# Mutating a minibinder against an archaeal PRC-barrel protein

The starting design is a 76-residue minibinder that rests its first and third helices and a short strand against the target, an archaeal PRC-barrel domain-containing protein.

Target sequence: MSDNPRASEIIEKTVVSEEHGKKYGTIDDISFVSDTGELMNLLITDTTQHLDENKLQEDRRGRSIIPFSAVRSVGDFVIVTEDDIM

Starting design: SEEEKEKRVVSAFYNYYYDYLKDQLSEEQAKEVALKAAYMALEYYKENGIELNGEFEFRGVVFIDDKIDELVEEAQ

Backbone model:
């Protein structure tokens, strides 16, 4: 289980699925919603077909949105679970 | 109001920094550093004319993570 990772430990890293090792893309930035203080999103660029086939929502700049809650661990890669990617 | 927006921003960033710090510093130190860092993030957004509209990107304030690391190293 990962510690409470910070933006500096995540930004610019490659995102990979926990279940199958699929490369999804690169984390361009992280956002969060201060009205609730609870939601943060990974903003993904250089997306692969593995991520594109999920047809995720995009922000105004065209970056794919993955909820931060999908993150399972942070190392040389950011590992996310496919179950939380919609 | 603008004051309420500022309080929400500080609260959100406070929780973000505190969550990292609570395992590394005493409770009192973690709260103090987290609050300072939260105000640094607020000041960044205000100085850069970013509207306090409830969603924020972290890239502009990532430097605060490095500042916190310096403070933690000095405390340990």
């Amino acid at each position: 289980m990962s510690d409470n990772p910070r933006a500096s430990e995540i930004i610019e890293k490659t995102v990979v699925s926990e279940e199958h090792g699929k490369k999804y893309g690169t984390i361009d930035d992280i956002s969060f919603v201060s009205d609730t203080g609870e939601l943060m999103n990974l903003l993904i660029t250089d997306t692969t077909q593995h991520l594109d086939e999920n047809k995720l929502q995009e922000d105004r700049r065209g970056r794919s949105i993955i909820p931060f809650s999908a993150v399972r661990s942070v190392g040389d890669f950011v590992i996310v679970t496919e179950d939380d990617i919609m | 109001s603008e004051e309420e927006k500022e309080k929400r921003v500080v609260s959100a960033f406070y929780n973000y920094y505190y969550d990292y710090l609570k395992d590394q510093l005493s409770e009192e130190q973690a709260k103090e550093v987290a609050l300072k860092a939260a105000y640094m993030a607020l000041e960044y957004y205000k100085e850069n004319g970013i509207e306090l509209n409830g969603e924020f990107e972290f890239r502009g304030v990532v430097f605060i993570d490095d500042k916190i690391d310096e403070l933690v190293e000095e405390a340990q």

The binder's strand and flanking loops, from Gly54 to Arg59, run alongside target residues Asp28 to Ser34, joined to them by backbone hydrogen bonds. Binder Ala12, Phe13, Phe56 and Phe58 gather around target Phe32, while binder Tyr16, Tyr20, Asp65 and Asp69 meet target Arg6.

All structures and binding effects here are computed, and only experiments could confirm them. Each variant carries one mutation made on the incumbent, the best design so far, and is compared with it.

1. How does D19N change binding to the target? Prediction: It erodes binding. Binder Asp19, in the first helix, only grazes target Asn4, and asparagine does the same without the charge. Binder Ala12 even gains a backbone hydrogen bond with target Ser34, so the contacts do not explain the decline. The starting design remains the incumbent.

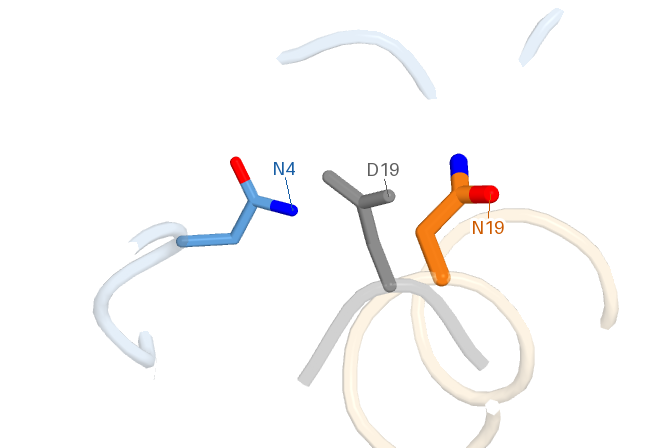
D19N beside target Asn4, with the old side chain in gray, the new one in orange and the target in blue. Here and below, any dashes link polar atoms that lie close in one sampled model; the description keeps to bonds found in a majority of the models.

2. True or false: F56I changes binding very little? Prediction: False; binding deteriorates. On the binder's strand, isoleucine keeps the backbone hydrogen bond with target Phe32 and still lies against Phe32 and Ser34, but binder Ala12 loses touch with Ser34. A branched side chain probably fills this space less well than a flat ring. Phe56 stays.

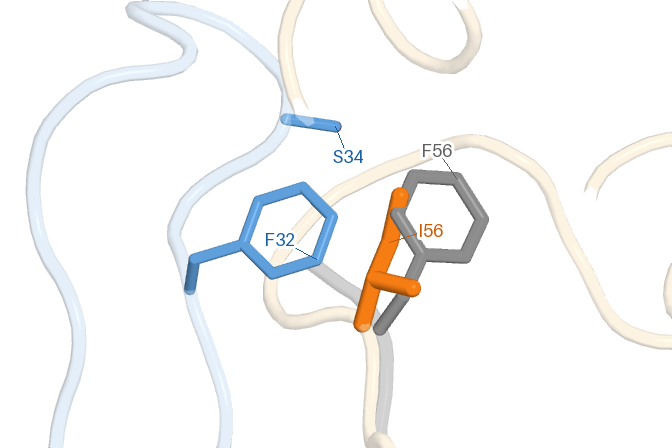
F56I with target Phe32 and Ser34.

3. After F56S, does the binder hold the target more or less avidly? Prediction: Less avidly, it seems. Serine retains the backbone bond and some contact with target Phe32, but no longer rests on Ser34. Both replacements keep the backbone pairing, which suggests that the phenylalanine ring makes its own contribution. The incumbent is unchanged.

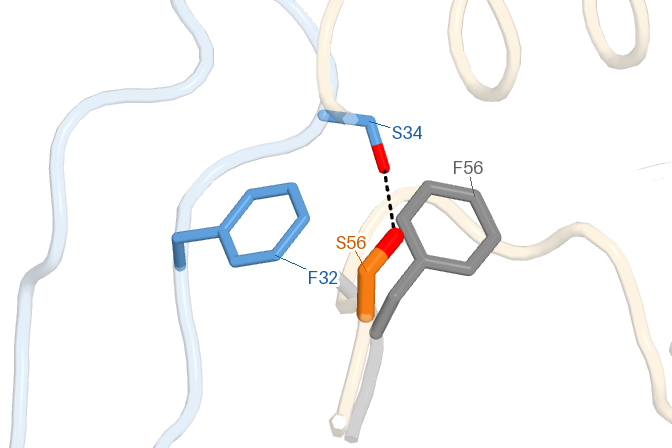
F56S with target Phe32 and Ser34.

4. Is binding preserved in the F13A variant? Prediction: No, it is greatly reduced. Binder Phe13 reaches from the first helix to target Phe32. With alanine, no reliable arrangement of the complex emerges, so there are no new contacts to read. Removing the ring plausibly leaves a hollow in the hydrophobic cluster, and Phe13 is retained.

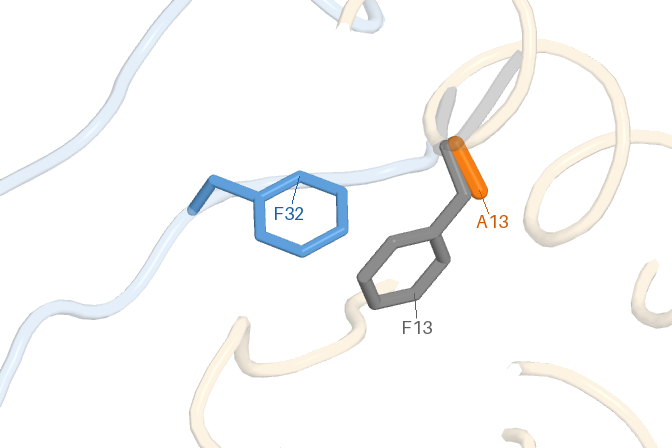
F13A overlaid on the incumbent's pose, with target Phe32.

5. How does the Y16Q variant bind compared with the incumbent? Prediction: Far more weakly. Binder Tyr16, further along the first helix, lies against target Arg6 and hydrogen-bonds to the backbone of Ala7. The variant cannot be placed on the target with confidence. Glutamine can form hydrogen bonds too, so it may be the ring's reach and broad face that are missed. Tyr16 stays.

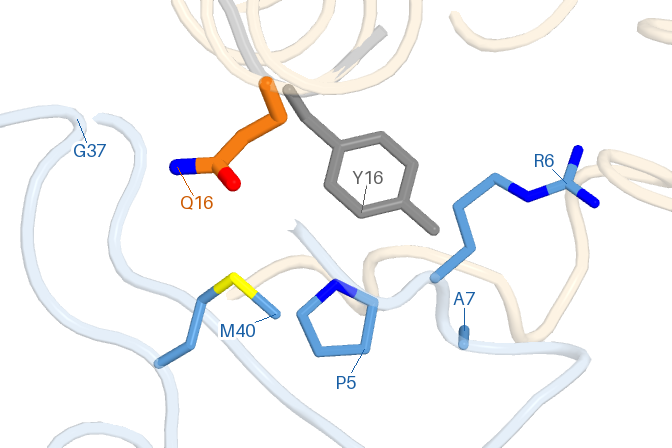
Y16Q overlaid on the incumbent's pose, with target Pro5, Arg6, Ala7, Gly37 and Met40.

6. What does V9T do to binding? Prediction: It weakens it. Binder Val9, in the first helix, just brushes target Ser34, and threonine finds no lasting contact. Elsewhere, binder Glu55 stops leaning on target Ser31, and binder Asp65 loses its backbone hydrogen bond to target Arg6. Exchanging a methyl for a hydroxyl may disturb the binder's own packing. The mutation is dropped.

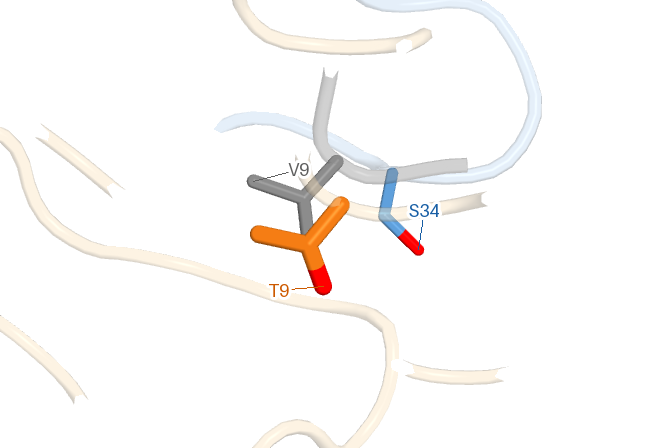
V9T with target Ser34.

7. True or false: R8H makes little difference to binding? Prediction: False; binding declines. Binder Arg8, also in the first helix, skims target Ser34 and Asp35. Histidine skims only Ser34, and binder Ala12 loses its contact with that serine. A long, positive side chain may suit the acidic Asp35 better, although the contact is faint. Arg8 stays.

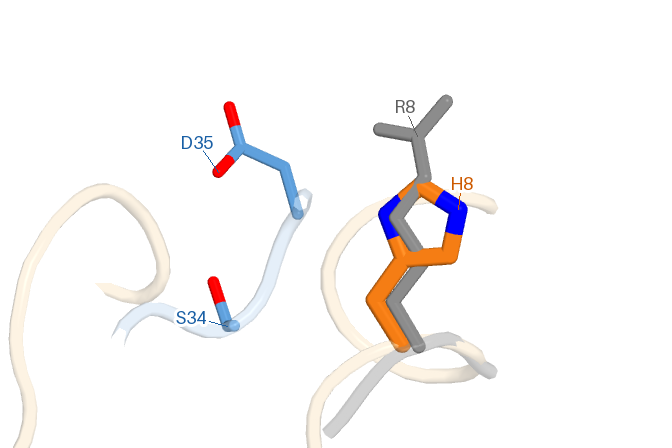
R8H with target Ser34 and Asp35.

8. After E57K, is the target bound more or less avidly? Prediction: Less avidly, it appears. Glu57, on the binder's strand, touches target Leu43 and forms a salt bridge with Arg63, but sits near the like charges of Asp29 and Asp59. Lysine lies against Asp29, Ser31 and Leu43 while bringing positive charge close to Arg63. That repulsion may outweigh any relief near the aspartates. The starting design is still the incumbent.

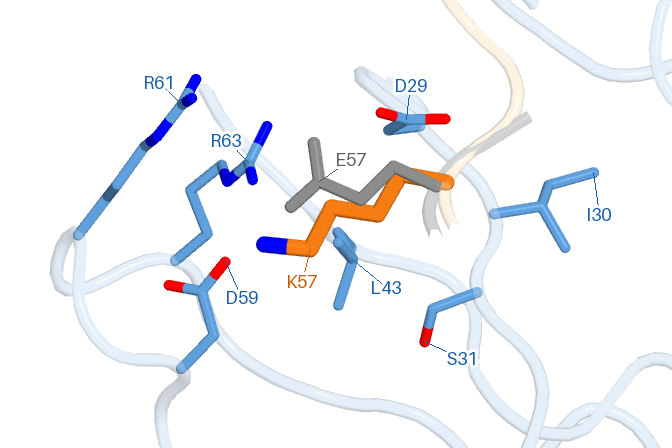
E57K among target residues including Asp29, Ser31, Leu43, Asp59 and Arg63.

9. Is binding preserved in the F58L variant? Prediction: Preserved and improved. In the loop after the binder's strand, leucine keeps phenylalanine's contacts with target Ala7 and Phe32 and its backbone hydrogen bonds with Asp29 and Ile30. Binder Glu57 now also touches target Asp29, and binder Arg59 reaches target Ile11. The smaller hydrophobic side chain perhaps lets the loop settle closer. This variant becomes the incumbent.

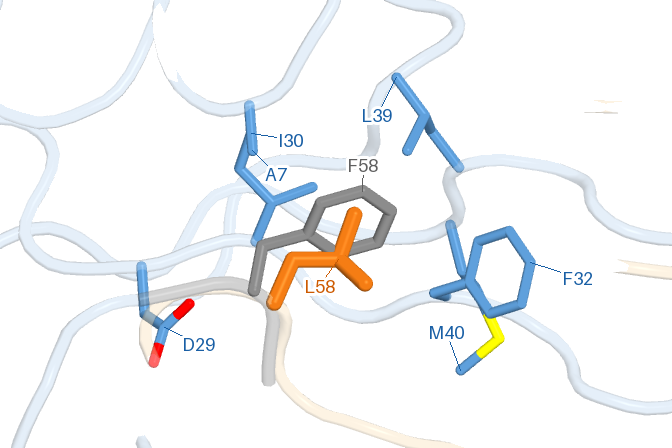
F58L among target residues including Ala7, Asp29, Ile30 and Phe32.

10. How does the E57T variant bind compared with the new incumbent? Prediction: About as well. Threonine gives up the salt bridge with target Arg63 and the contact with Leu43, but escapes the charge repulsion, hydrogen-bonds to Asp29 and nestles against Asp29, Ile30 and Ser31. Binder Asn15 and Asp19 gain hydrogen bonds to the target, while Gly54 and Glu55 lose some. The exchanges apparently cancel, and Glu57 is kept.

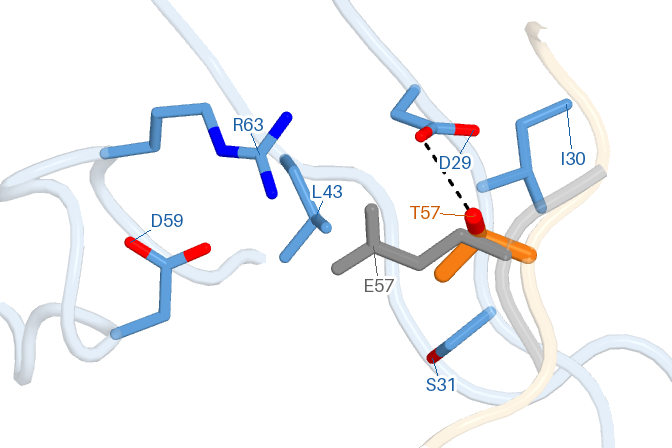
E57T with target Asp29, Ile30, Ser31, Leu43, Asp59 and Arg63.

11. How does I68K change binding? Prediction: It erodes binding severely. Binder Ile68, in the third helix, hardly meets target Arg6, yet the lysine variant has no dependable bound arrangement. Isoleucine may support the binder's fold, or the added positive charge may be unwelcome near Arg6; the contacts cannot settle which. Ile68 stays.

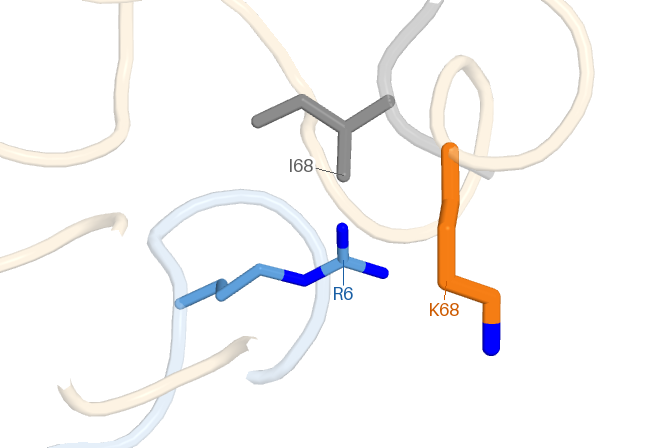
I68K overlaid on the incumbent's pose, with target Arg6.

12. True or false: E57S leaves binding much as it is? Prediction: False; binding deteriorates. Serine hydrogen-bonds to target Asp29, as threonine does, but lacks threonine's close fit against the target strand. Binder Gly54 again loses a backbone bond with target Ser34, though binder Asp19, Phe56 and Arg59 gain contacts. A hydroxyl alone seems too little to replace glutamate's salt bridge and packing. The mutation is set aside.

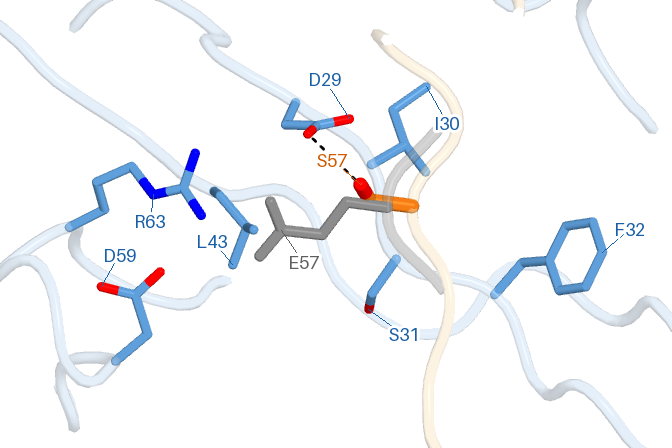
E57S among target residues including Asp29, Ser31, Leu43 and Arg63.

13. After G54S, does the binder bind more or less avidly? Prediction: Apparently neither; binding looks unchanged. This binder residue, in the loop before the strand, hydrogen-bonds to target Ser34 through its backbone, which serine does equally. That probably explains the tolerance. Binder Arg8 gains a contact with target Asp35, but the incumbent keeps its place.

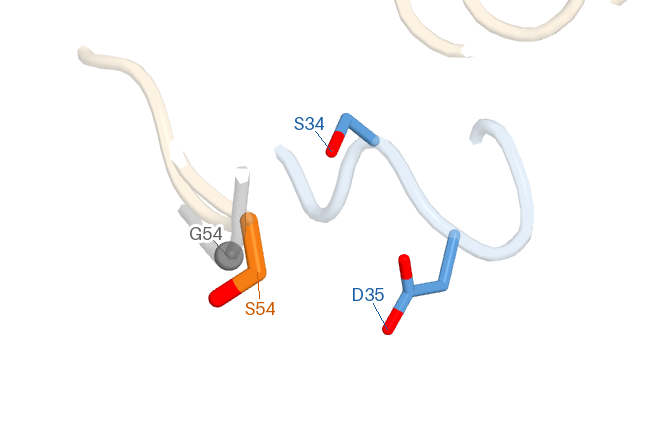
G54S with target Ser34 and Asp35.

14. Is binding preserved in the E57I variant? Prediction: No, it falls sharply. Isoleucine touches target Asp29 and Ser31 but loses Leu43 and the salt bridge with Arg63, and new contacts from binder Asn15, Tyr20 and Phe56 do not compensate. It is branched like threonine but has no hydroxyl, so it may cover Asp29 without offering a polar partner. Glu57 remains.

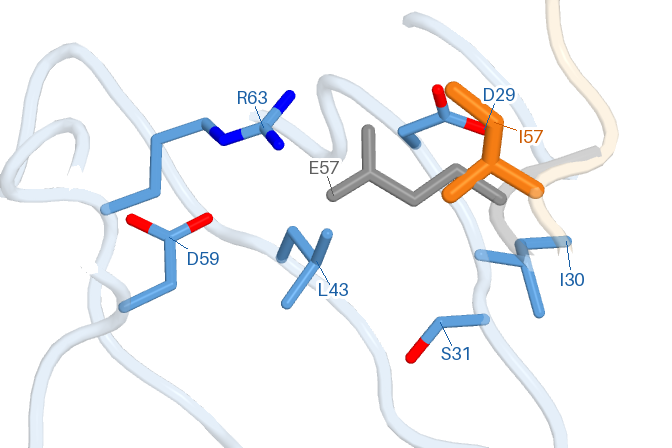
E57I with target Asp29, Ile30, Ser31, Leu43, Asp59 and Arg63.

15. How does the V62H variant bind compared with the incumbent? Prediction: Much more weakly. Binder Val62, in the third helix, fits against target Ala7 and Ser8, whereas histidine merely grazes Ala7. Binder Glu55 loses its hydrogen bond to target Ser31, while binder Tyr16 picks up target Asn4. The larger, more polar ring probably fits poorly at this spot. Val62 stays.

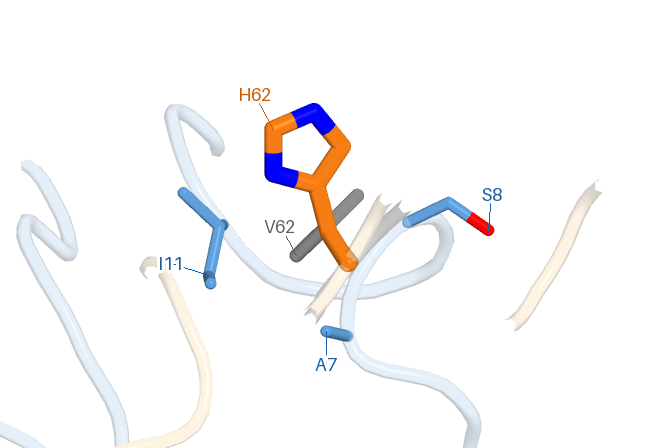
V62H with target Ala7, Ser8 and Ile11.

16. What does D19N do to binding now that the binder carries Leu58? Prediction: It leaves binding about as it is. Here binder Asp19 touches target Ser2, whereas asparagine hydrogen-bonds to the backbone of target Thr36 and Gly37. Binder Asn15 and Phe56 gain contacts, but Tyr20, Gly54 and Glu55 lose hydrogen bonds, perhaps an even trade. The contrast with the first variant suggests that the effect depends on context. The mutation is not adopted.

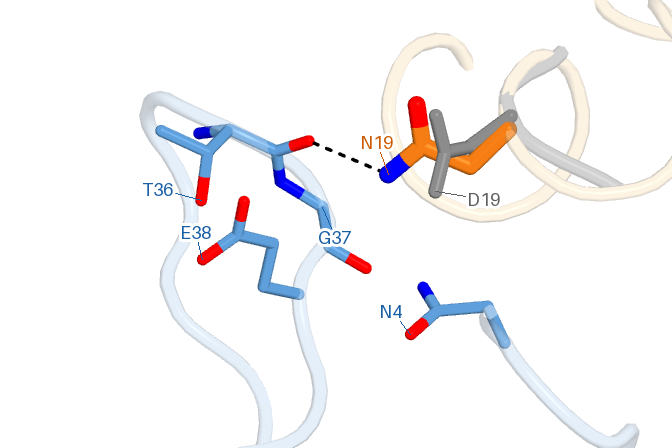
D19N with the incumbent overlaid on the variant's pose, beside target Asn4, Thr36, Gly37 and Glu38.

17. True or false: V9Q changes binding very little? Prediction: False; binding deteriorates greatly. Glutamine loses valine's light touch on target Ser34. Despite gains at binder Asp19 and Phe56, binder Ala12 and Phe13 part from target Phe32, and binder Tyr16 loses its hydrogen bond to target Ala7. Together with V9T, this suggests that a nonpolar residue here helps hold the binding face in shape. Val9 is retained.

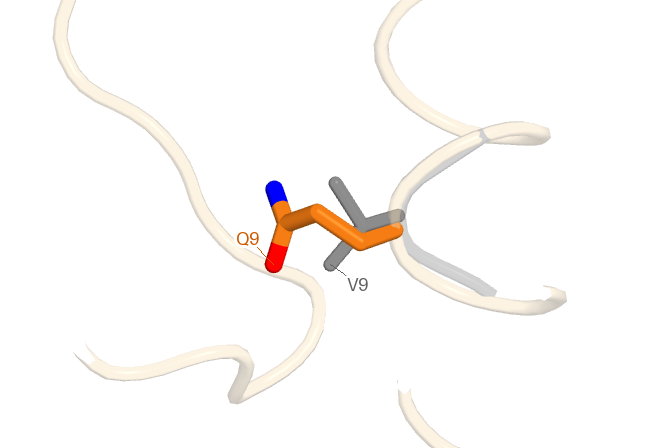
V9Q with the incumbent overlaid on the variant's pose and no target residue near enough to draw.

18. After R59H, is the target bound more or less avidly? Prediction: More avidly, it seems. In the binder's loop, histidine gives up arginine's salt bridges with target Glu12 and Asp28. It keeps the contact with Ile11, the hydrogen bond to the backbone of Asp28 and its own backbone bond to Asp29, and it now lies against Asp29 too. A compact ring may be worth more here than salt bridges from a flexible side chain that must compete with water. This variant becomes the incumbent.

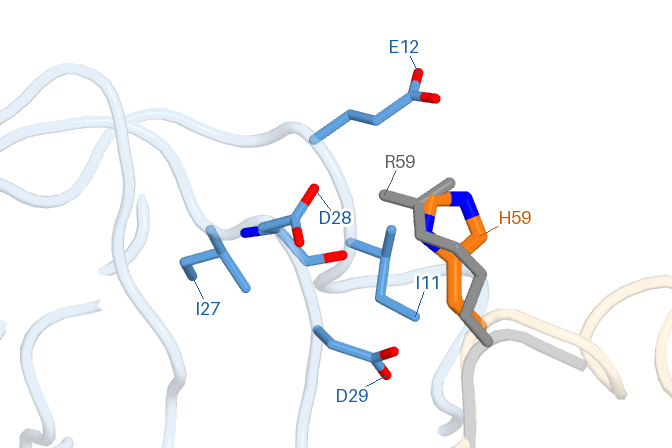
R59H with target Ile11, Glu12, Ile27, Asp28 and Asp29.

The best design overall carries F58L and R59H. It is predicted to bind far better than the starting design, and its interface is modelled with confidence.

Final design: SEEEKEKRVVSAFYNYYYDYLKDQLSEEQAKEVALKAAYMALEYYKENGIELNGEFELHGVVFIDDKIDELVEEAQ

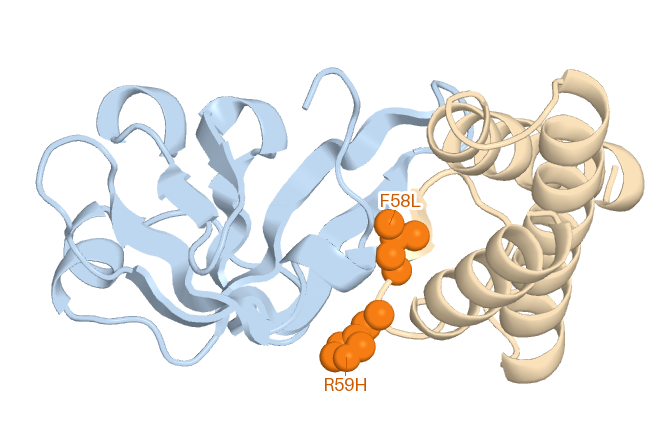
The whole final complex, with the target in pale blue, the binder in pale orange and the F58L and R59H side chains as orange spheres.

So what does this target want from a binder? The predictions favor backbone pairing between binder positions 54 to 59 and the target stretch from Asp28 to Ser34, together with a hydrophobic cluster around target Phe32. In that cluster they favor aromatic rings at binder positions 13, 16 and 56, but the smaller leucine at 58. Histidine is preferred to arginine at binder position 59, and a compact valine at 62 suits target Ala7 and Ser8. Binder position 57 does best when packing comes with a polar partner, as with glutamate facing target Arg63 or threonine facing target Asp29. Binder Tyr20, Asp65 and Asp69 engage target Arg6 in the final model, although no variant tests them.

The predictions argue against removing the rings at binder positions 13, 16 and 56, placing lysine, serine or isoleucine at 57, or placing histidine at 8 or 62. They also favor keeping binder Val9 and Ile68 nonpolar, even though these residues scarcely meet the target.